Nanobody recognition of a VRR-NUC domain

The target is a VRR-NUC domain-containing protein from Caudoviricetes.

Target sequence: MLEASIEKYLIGVVKKYQGISLKLVPFGLKGIPDRLIVLPGPRIIFCELKRPEGGRYSPHQIEWRRRLTALGCEWAGVKTKAEVDALIGGTPNEQ

Starting nanobody, numbered sequentially along the chain: QVQLVESGGGLVQPGRSLRLSCAASGYTIDYDALAWYRQAPGKQRELVASILSSGITSYADSVKGRFTISRDNGKNTVYLQMNSLKPEDTAVYYCNVAFGIYWGQGTQVTVSS

Co-folded model of the target and the binder:
């Protein structure tokens, strides 16, 4: 599955759940997540899009994960439609 | 060093239950999505259940209503309660942090008469 296909799927699912998906464009920042996702709640998710055959996360990506989660934001890497569905389409009103 | 250790697998008859546990060490799981994947012989690893740091859960269609994922942050542990087991649930089950950043070694579940 191509990374662009997963990105298109993610954008569609986020819209289905009344959210916003913004592409992050780095200006000199290495390892910044690919997208910022905002869902009702609010939920703020920094999302890496990985190829299914993709390798390990870079040191810069690992550091961004650490910093963002320490601030209370969610961080996830997704490779498949099932992972997108789990991240975005879970049962939001259980609590 | 981060370690994830699964336990609770085994051989069971169809219709029975198992409870899987995954204890993390060297890492605090409080802020991460936790998940169980499974891989049957000759098949790709598939996402079975996930639980977000918020408590929001998600399940594969094949296990909805039978499996329950839960987390106990105080014990640094994630669980999978597997009820009404079927032969097609036979697989190695892996726990996982943040959809793939850390993986356990796996525990075998075999459902057979």
């Amino acid at each position: 599955m191509l990374e662009a296909s997963i990105e298109k799927y993610l954008i569609g699912v986020v819209k289905k759940y009344q959210g916003i998906s913004l592409k992050l464009v780095p200006f000199g920042l290495k390892g910044i997540p690919d997208r910022l996702i905002v869902l009702p709640g609010p939920r703020i998710i920094f999302c890496e899009l990985k190829r299914p055959e993709g390798g390990r996360y870079s040191p810069h990506q690992i550091e961004w994960r650490r910093r963002l989660t320490a601030l209370g934001c969610e961080w996830a890497g997704v490779k498949t439609k099932a992972e997108v569905d789990a991240l975005i389409g879970g049962t939001p009103n259980e609590q | 060093q981060v370690q994830l250790v699964e336990s609770g697998g085994g051989l069971v008859q169809p219709g029975r239950s198992l409870r899987l546990s995954c204890a993390a060490s060297g890492y605090t799981i409080d802020y991460d999505a936790l998940a169980w994947y499974r891989q049957a012989p000759g098949k790709q690893r598939e996402l079975v259940a996930s639980i977000l740091s918020s408590g929001i859960t998600s399940y594969a269609d094949s296990v909805k209503g039978r499996f329950t994922i839960s987390r106990d942050n105080g014990k640094n542990t994630v669980y999978l309660q597997m009820n009404s087991l079927k032969p097609e649930d036979t697989a190695v089950y892996y726990c996982n942090v943040a959809f793939g950043i850390y993986w356990g070694q796996g525990t075998q579940v075999t459902v057979s008469s």

All structures and binding outcomes here are computed predictions, not measurements.

Round 1. If the binder is edited by Leu52Tyr, Ser53His, Ile56Glu and Phe99Leu, it is predicted to bind less strongly. In the starting design, CDR2 residues Leu52 and Ile56 rest on target Leu87 and Gly90–Pro92, respectively, and Ser53 grazes target Glu74. Phe99, in CDR3, covers the target helix at Glu83, Ala86 and Leu87. The variant has no reliable placement, and no single swap can be blamed.

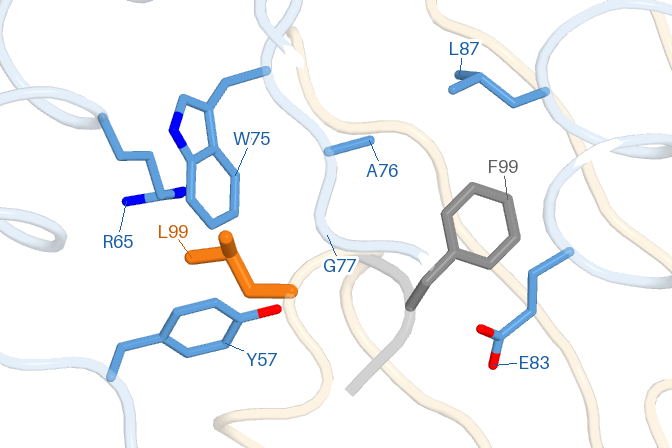
Phe99Leu, overlaid on the earlier pose near target Glu83 and Leu87, with the old side chain gray, the new one orange and target residues blue. Here and below, any dashes link polar atoms that lie close in one sampled model; the text goes by what most predictions agree on, which may be fewer bonds.

Round 2. What Ser50Leu, Leu52Ile, Ser53Thr and Phe99Ile do, basically, is reduce predicted binding. Ser50 originally skims target Ala86, where leucine may be too bulky, while the isoleucines reshape two side chains that meet target Leu87. These are only possible causes, since no dependable complex emerges.

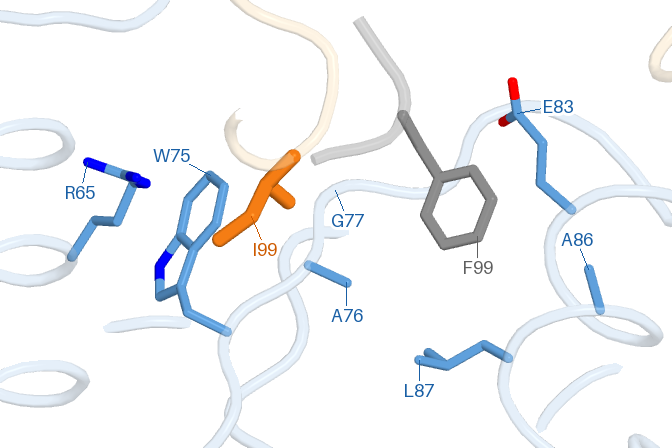
Phe99Ile, overlaid on the earlier pose near target Glu83, Ala86 and Leu87.

Round 3. The predicted effect of Ile101Asp on binding is detrimental. Ile101, in CDR3, lies against target Tyr57 and Arg65. Aspartate might be expected to pair with the arginine, yet the variant finds no convincing position. In this setting, the charge apparently fails to repay the lost nonpolar contact.

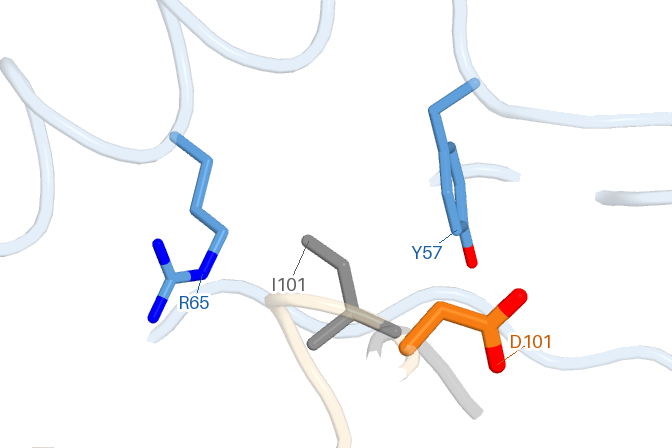
Ile101Asp, overlaid on the earlier pose beside target Tyr57 and Arg65.

Round 4. What Thr57Gly produces is weaker predicted binding. The binder's Thr57, in CDR2, forms a backbone-to-backbone hydrogen bond with target Thr91. Glycine could make the same bond, but the modelled complex becomes uncertain, perhaps because added flexibility unsettles this stretch of backbone.

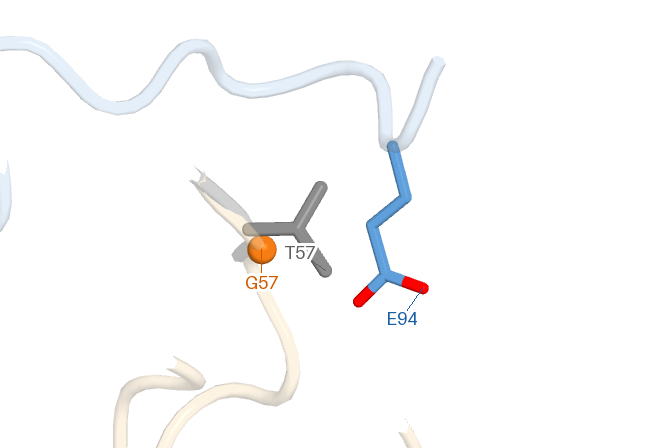
Thr57Gly, with target Glu94.

Round 5. The binder is altered by Tyr27Asn, Asp32Phe, Ser53Tyr and Thr57Val. Its predicted grip is thereby loosened. Two CDR1 residues originally hold target Arg65: Tyr27 by a hydrogen bond and close contact, Asp32 by a salt bridge. Asparagine has less reach and phenylalanine no charge, which could explain why the variant cannot be placed, although the CDR2 swaps may contribute.

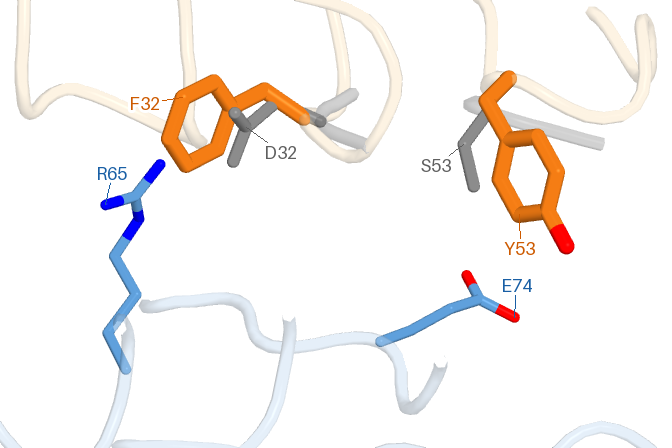
Asp32Phe and Ser53Tyr, overlaid on the earlier pose near target Arg65 and Glu74.

Round 6. With Tyr31Phe, Ile56Tyr, Ala98Gly and Ile101Asp, the binder is expected to bind less strongly. The swaps alter CDR1's contact with target Thr69, CDR2's with Gly90–Pro92, and CDR3's with Gly77, Tyr57 and Arg65. No trustworthy arrangement results. Because Ile101Asp is already unfavorable alone, the outcome says little about its companions.

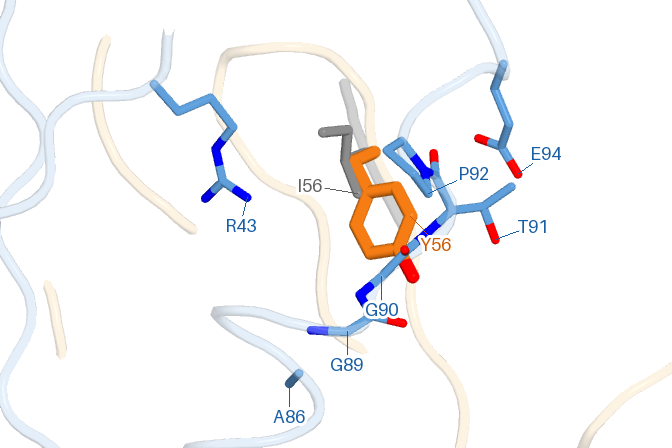
Ile56Tyr, overlaid on the earlier pose near target Arg43 and Gly90–Pro92.

Round 7. What Ile56Gly and Phe99Leu do is lower predicted binding. Glycine removes the side chain lying along the target's Gly90–Pro92 loop, and leucine offers the helix at Glu83–Leu87 less surface than a ring. The binding geometry is unresolved, plausibly because two nonpolar contacts shrink at once. The starting nanobody remains the best design so far.

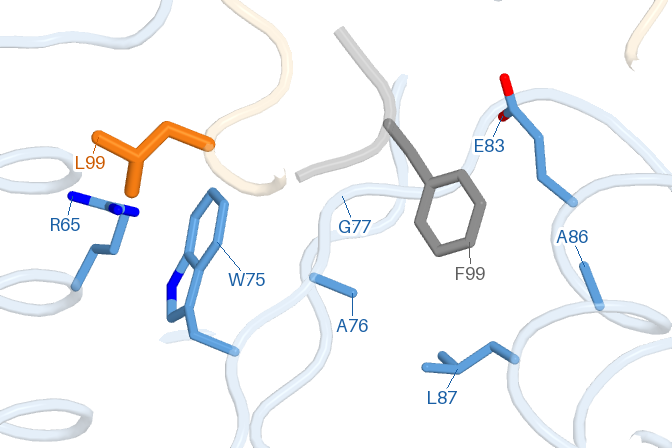
Phe99Leu, overlaid on the earlier pose near target Glu83, Ala86 and Leu87.

Round 8. The effect of Tyr31Ala and Ala98Asn on computed binding is favorable. Ala31 still meets target Thr69, so that contact needs no ring. In CDR3, Ala98 only brushes target Gly77, whereas the longer Asn98 rests against target Trp75. The neighboring Phe99 gains a backbone hydrogen bond to target Lys79. A better-seated CDR3 may be responsible, but neither swap is isolated. Both are carried forward.

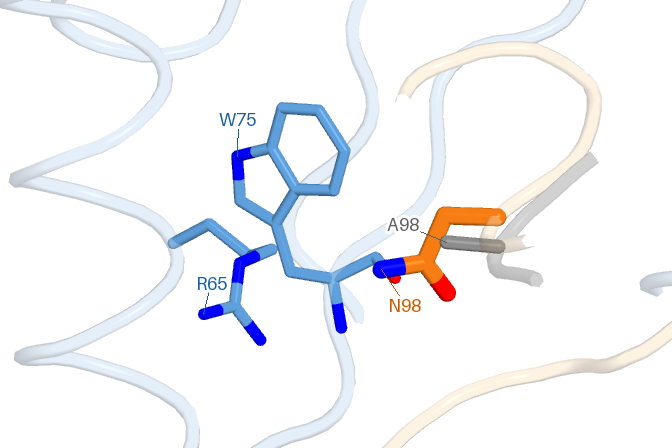
Ala98Asn, with target Arg65 and Trp75.

Round 9. What Ile56Arg produces is essentially unaltered predicted binding. Isoleucine contacts target Gly90 and Thr91. Arginine lies along target Arg43, Thr91 and Pro92 and hydrogen-bonds to the Gly90 backbone, while the binder's Thr57 regains its backbone bond to Thr91. Repulsion from the similarly charged Arg43 may cancel these gains. The swap is not kept.

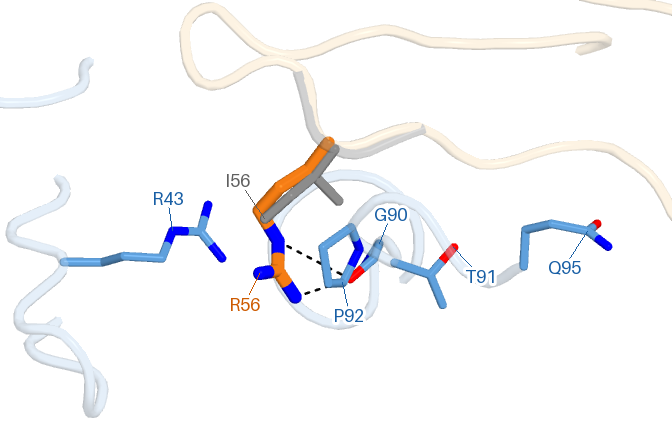
Ile56Arg, with target Arg43 and Gly90–Pro92.

Round 10. The binder is altered by Leu52Phe, and its modelled grip is loosened. The ring reaches target Ala86 as well as Leu87, but the binder's Phe99 gives up Ala86 and touches target Val78. The two rings may compete for one patch, so that added bulk displaces a neighbor. The round 8 binder remains the best design so far.

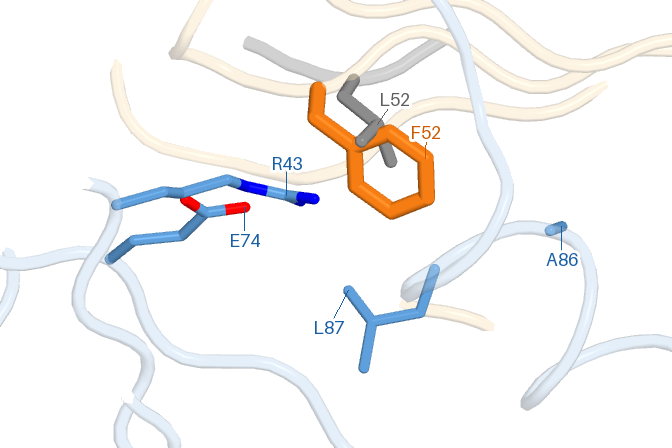
Leu52Phe, with target Ala86 and Leu87.

Round 11. If the binder is edited by Ala33Pro, Leu52Phe, Ile56Tyr and Ile101Asp, it is predicted to bind more strongly. In CDR1, Pro33 meets target Trp75 and Ala76, where alanine has no steady partner. Phe52 covers target Ala86 and Leu87, and Tyr56 extends its position's contacts to target Arg43 and Pro92. Asp101 trades nonpolar contacts with target Ile62 and Trp75 for a salt bridge to Lys50 and a hydrogen bond to Tyr57.

Elsewhere, the binder's Ser54 gains a hydrogen bond to target Glu74 and Asn98 a backbone bond to target Lys50, while framework Leu47 leaves the target helix and Phe99 loses its bond to Lys79. Two of these swaps were unfavorable alone in earlier designs, so their value appears to depend on their surroundings. All four are carried forward, with none singled out for credit.

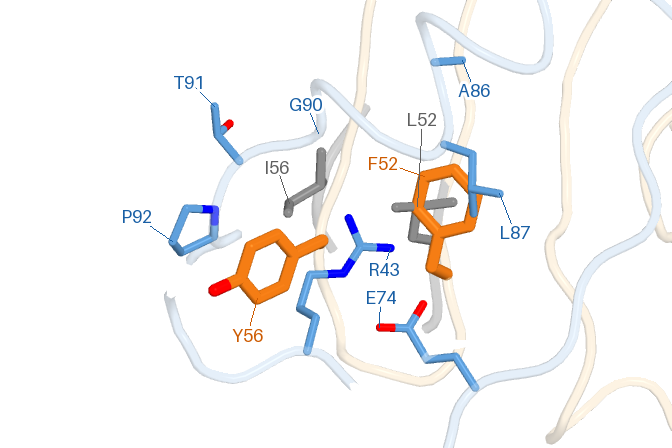
Ile56Tyr and Leu52Phe, with target Arg43, Ala86, Leu87 and Gly90–Pro92.

Round 12. What Pro33Asp does, basically, is sharply reduce predicted binding. Proline presents a small, rigid, nonpolar ring to target Trp75 and Ala76. Aspartate would put a charge against that surface, near the acidic Glu74, and also free the loop's backbone. Either could explain why no credible complex is found.

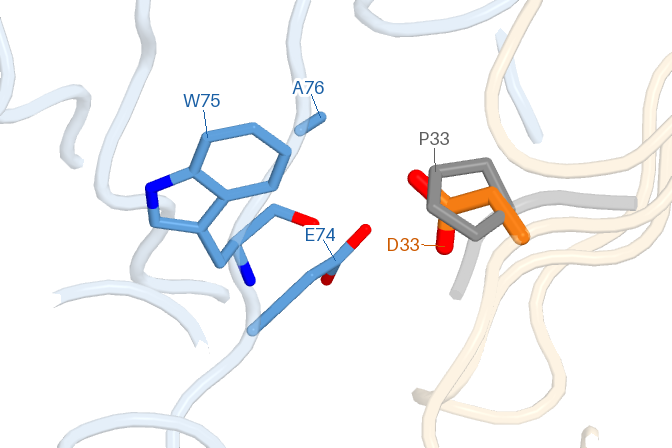
Pro33Asp, with target Glu74, Trp75 and Ala76.

Round 13. The predicted effect of Ser54Lys and Thr57Gln is about neutral. Lys54, in CDR2, still lies against target Glu74, but exchanges serine's hydrogen bond to it for one to the target's Gly72 backbone. Gln57 loses contact with target Asn93 yet keeps the backbone bond to Thr91, which suggests that this bond does not require threonine. Neither swap is kept.

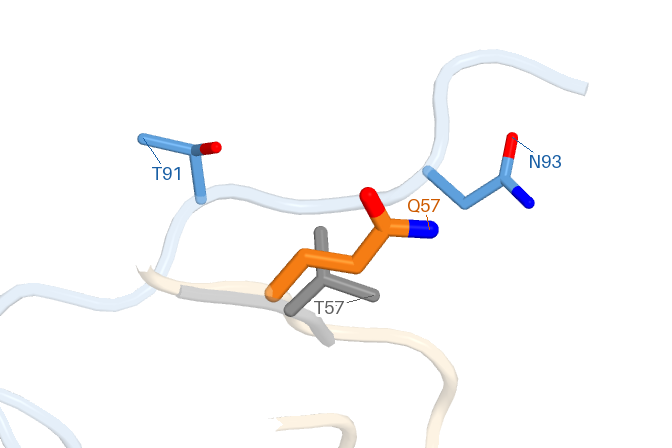
Thr57Gln, with target Thr91 and Asn93.

Round 14. What Asp30Ala, Ser53Thr, Ser54Thr and Tyr56Arg produce is weaker computed binding. Binder position 30 has no steady partner either way, and Thr53 reaches target Thr69. The new arginine adds a salt bridge to target Glu74 and hydrogen bonds to the backbone of Ala86, Leu87 and Gly90, but again sits near the positive Arg43. Meanwhile, Thr54 lacks serine's bond to Glu74, and the binder's Thr57 loses its backbone bond to Thr91. These costs may outweigh the new bonds.

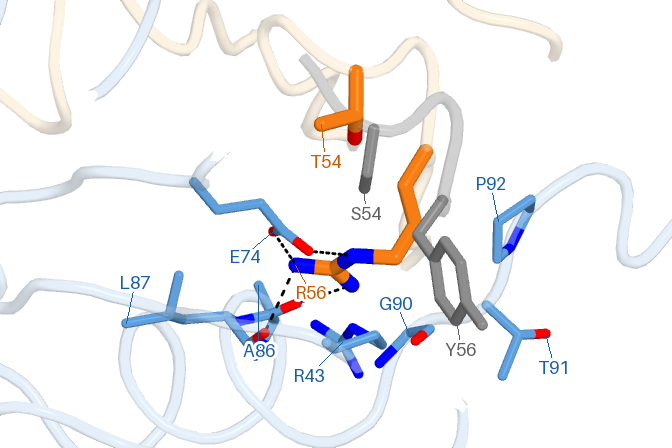
Tyr56Arg and Ser54Thr, with target Arg43, Glu74 and Gly90–Pro92.

Round 15. The binder is altered by Gly100Gln. Its predicted grip is thereby tightened. Glycine, in CDR3, grazes target Lys50, and glutamine only brushes target Arg56, Tyr57 and Ile62, too lightly to explain the gain. The benefit may be indirect, through a reshaped loop: the binder's Phe99 gains contact with target Tyr57, and Asn98 moves from target Tyr57 and Ala76 to Gly77. Framework Leu47 also returns to target Ala82. This becomes the best design so far.

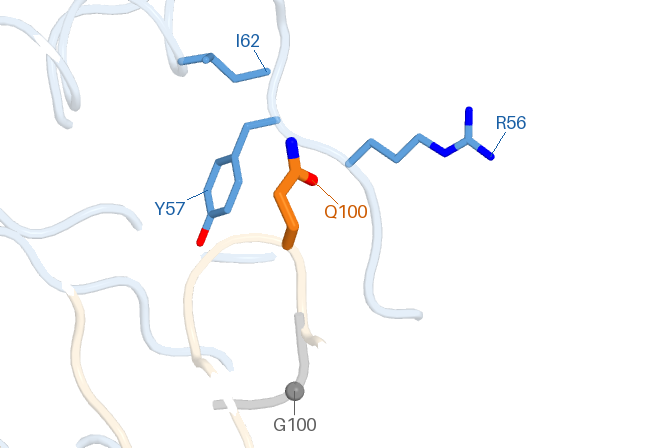
Gly100Gln, with the old binder overlaid on the new pose beside target Arg56, Tyr57 and Ile62.

Round 16. Given Asp32Ser, Ser50Glu, Tyr56Asn and Asn98Leu, the binder is expected to bind far less strongly. The swaps remove the salt bridge to target Arg65, the ring spanning target Arg43 and Gly90–Pro92, and the amide bonded to the target's Gly77 backbone. Glu50 also brings negative charge toward a helix bearing Glu83 and Asp85. The variant has no reliable placement, and any of these changes could contribute.

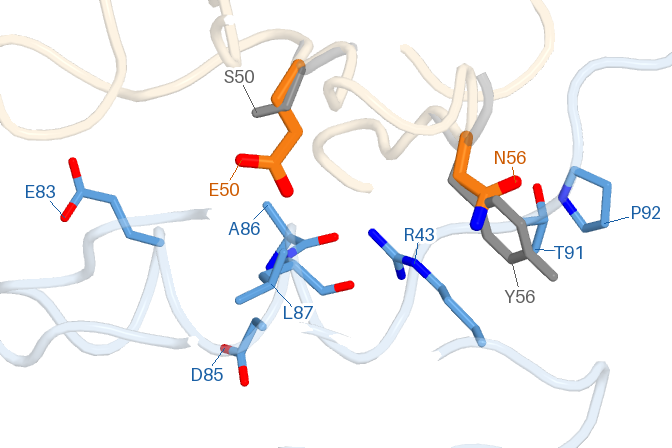
Tyr56Asn and Ser50Glu, overlaid on the earlier pose near target Arg43, Glu83, Asp85 and Pro92.

Round 17. What Ala31Phe, Pro33Ala, Asn98Gly and Gln100Gly do is reduce modelled binding. Phe31 meets target Thr69 just as alanine does. Ala33 loses proline's contact with target Ala76, Gly98 loses the hydrogen bond to target Gly77, and Gly100 only skims target Tyr57. The binder's Tyr27 also loses its bond to target Arg65. Fewer contacts and more flexible loops probably act together.

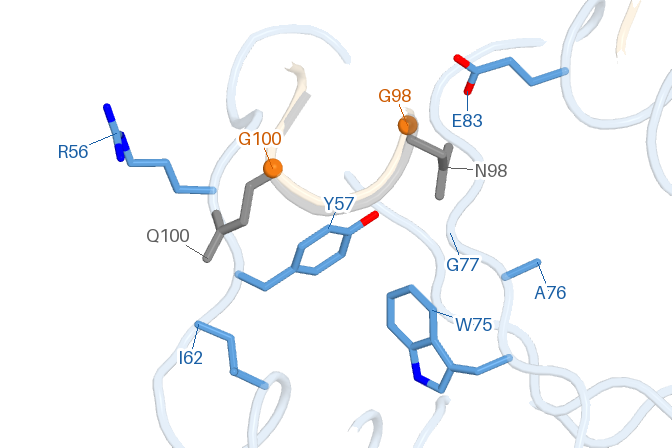
Asn98Gly and Gln100Gly, with target Tyr57, Ile62 and Trp75–Gly77.

Round 18. The effect of Gly55Lys on predicted binding is detrimental. This CDR2 position makes a backbone-to-backbone hydrogen bond with target Asn93 both before and after, so the contacts do not explain the loss. Glycine may allow a turn that lysine strains. The swap is not kept.

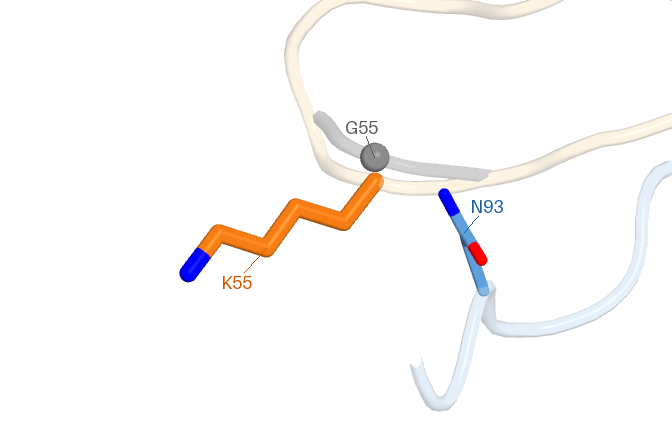
Gly55Lys, with target Asn93.

The best design overall is that of round 15, carrying Tyr31Ala, Ala33Pro, Leu52Phe, Ile56Tyr, Ala98Asn, Gly100Gln and Ile101Asp. Its interface is modelled with confidence, and it is predicted to bind far better than the start.

Final sequence: QVQLVESGGGLVQPGRSLRLSCAASGYTIDADPLAWYRQAPGKQRELVASIFSSGYTSYADSVKGRFTISRDNGKNTVYLQMNSLKPEDTAVYYCNVNFQDYWGQGTQVTVSS

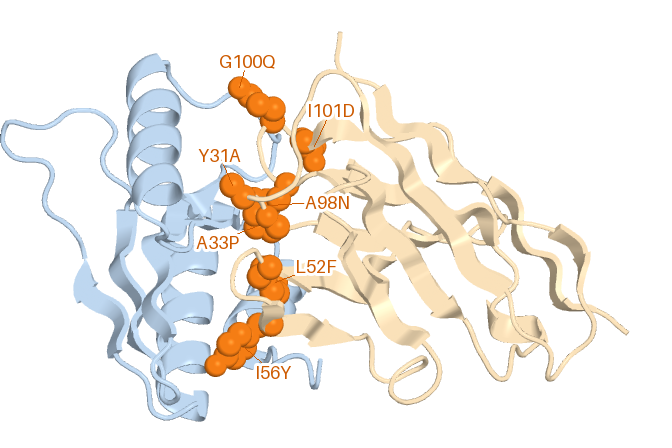
The whole final complex, with the target pale blue, the binder pale orange and side chains that differ from the start as orange spheres.

In CDR1, the predictions favor a hydrogen-bonding Tyr27 and an acidic Asp32 holding target Arg65, and a rigid, nonpolar Pro33 against target Ala76. Alanine suffices at position 31. In CDR2, they favor Phe52 on target Ala86 and Leu87, and an uncharged aromatic Tyr56 across target Arg43 and Gly90–Pro92. Ser54 bonds to target Glu74, while Gly55 and Thr57 pair with the target's backbone at Asn93 and Thr91. Framework Tyr37 adds a hydrogen bond to target Glu83.

In CDR3, they favor an amide at 98 for the target's Gly77 backbone, and glutamine over glycine at 100. The ring of Phe99 ends up among target Tyr57, Ile62, Arg65 and Trp75, and Asp101 pairs with target Lys79. Phe52 and Asp101 appear only as part of a favorable combination, each having lowered predicted binding alone.

The predictions argue against aspartate at binder position 33, lysine at 55 and glycine at 57, and show no advantage for arginine at 56. Less certainly, since the evidence comes from combined swaps, they discourage giving up the hold on target Arg65 or shrinking the side chains at binder positions 56 and 99.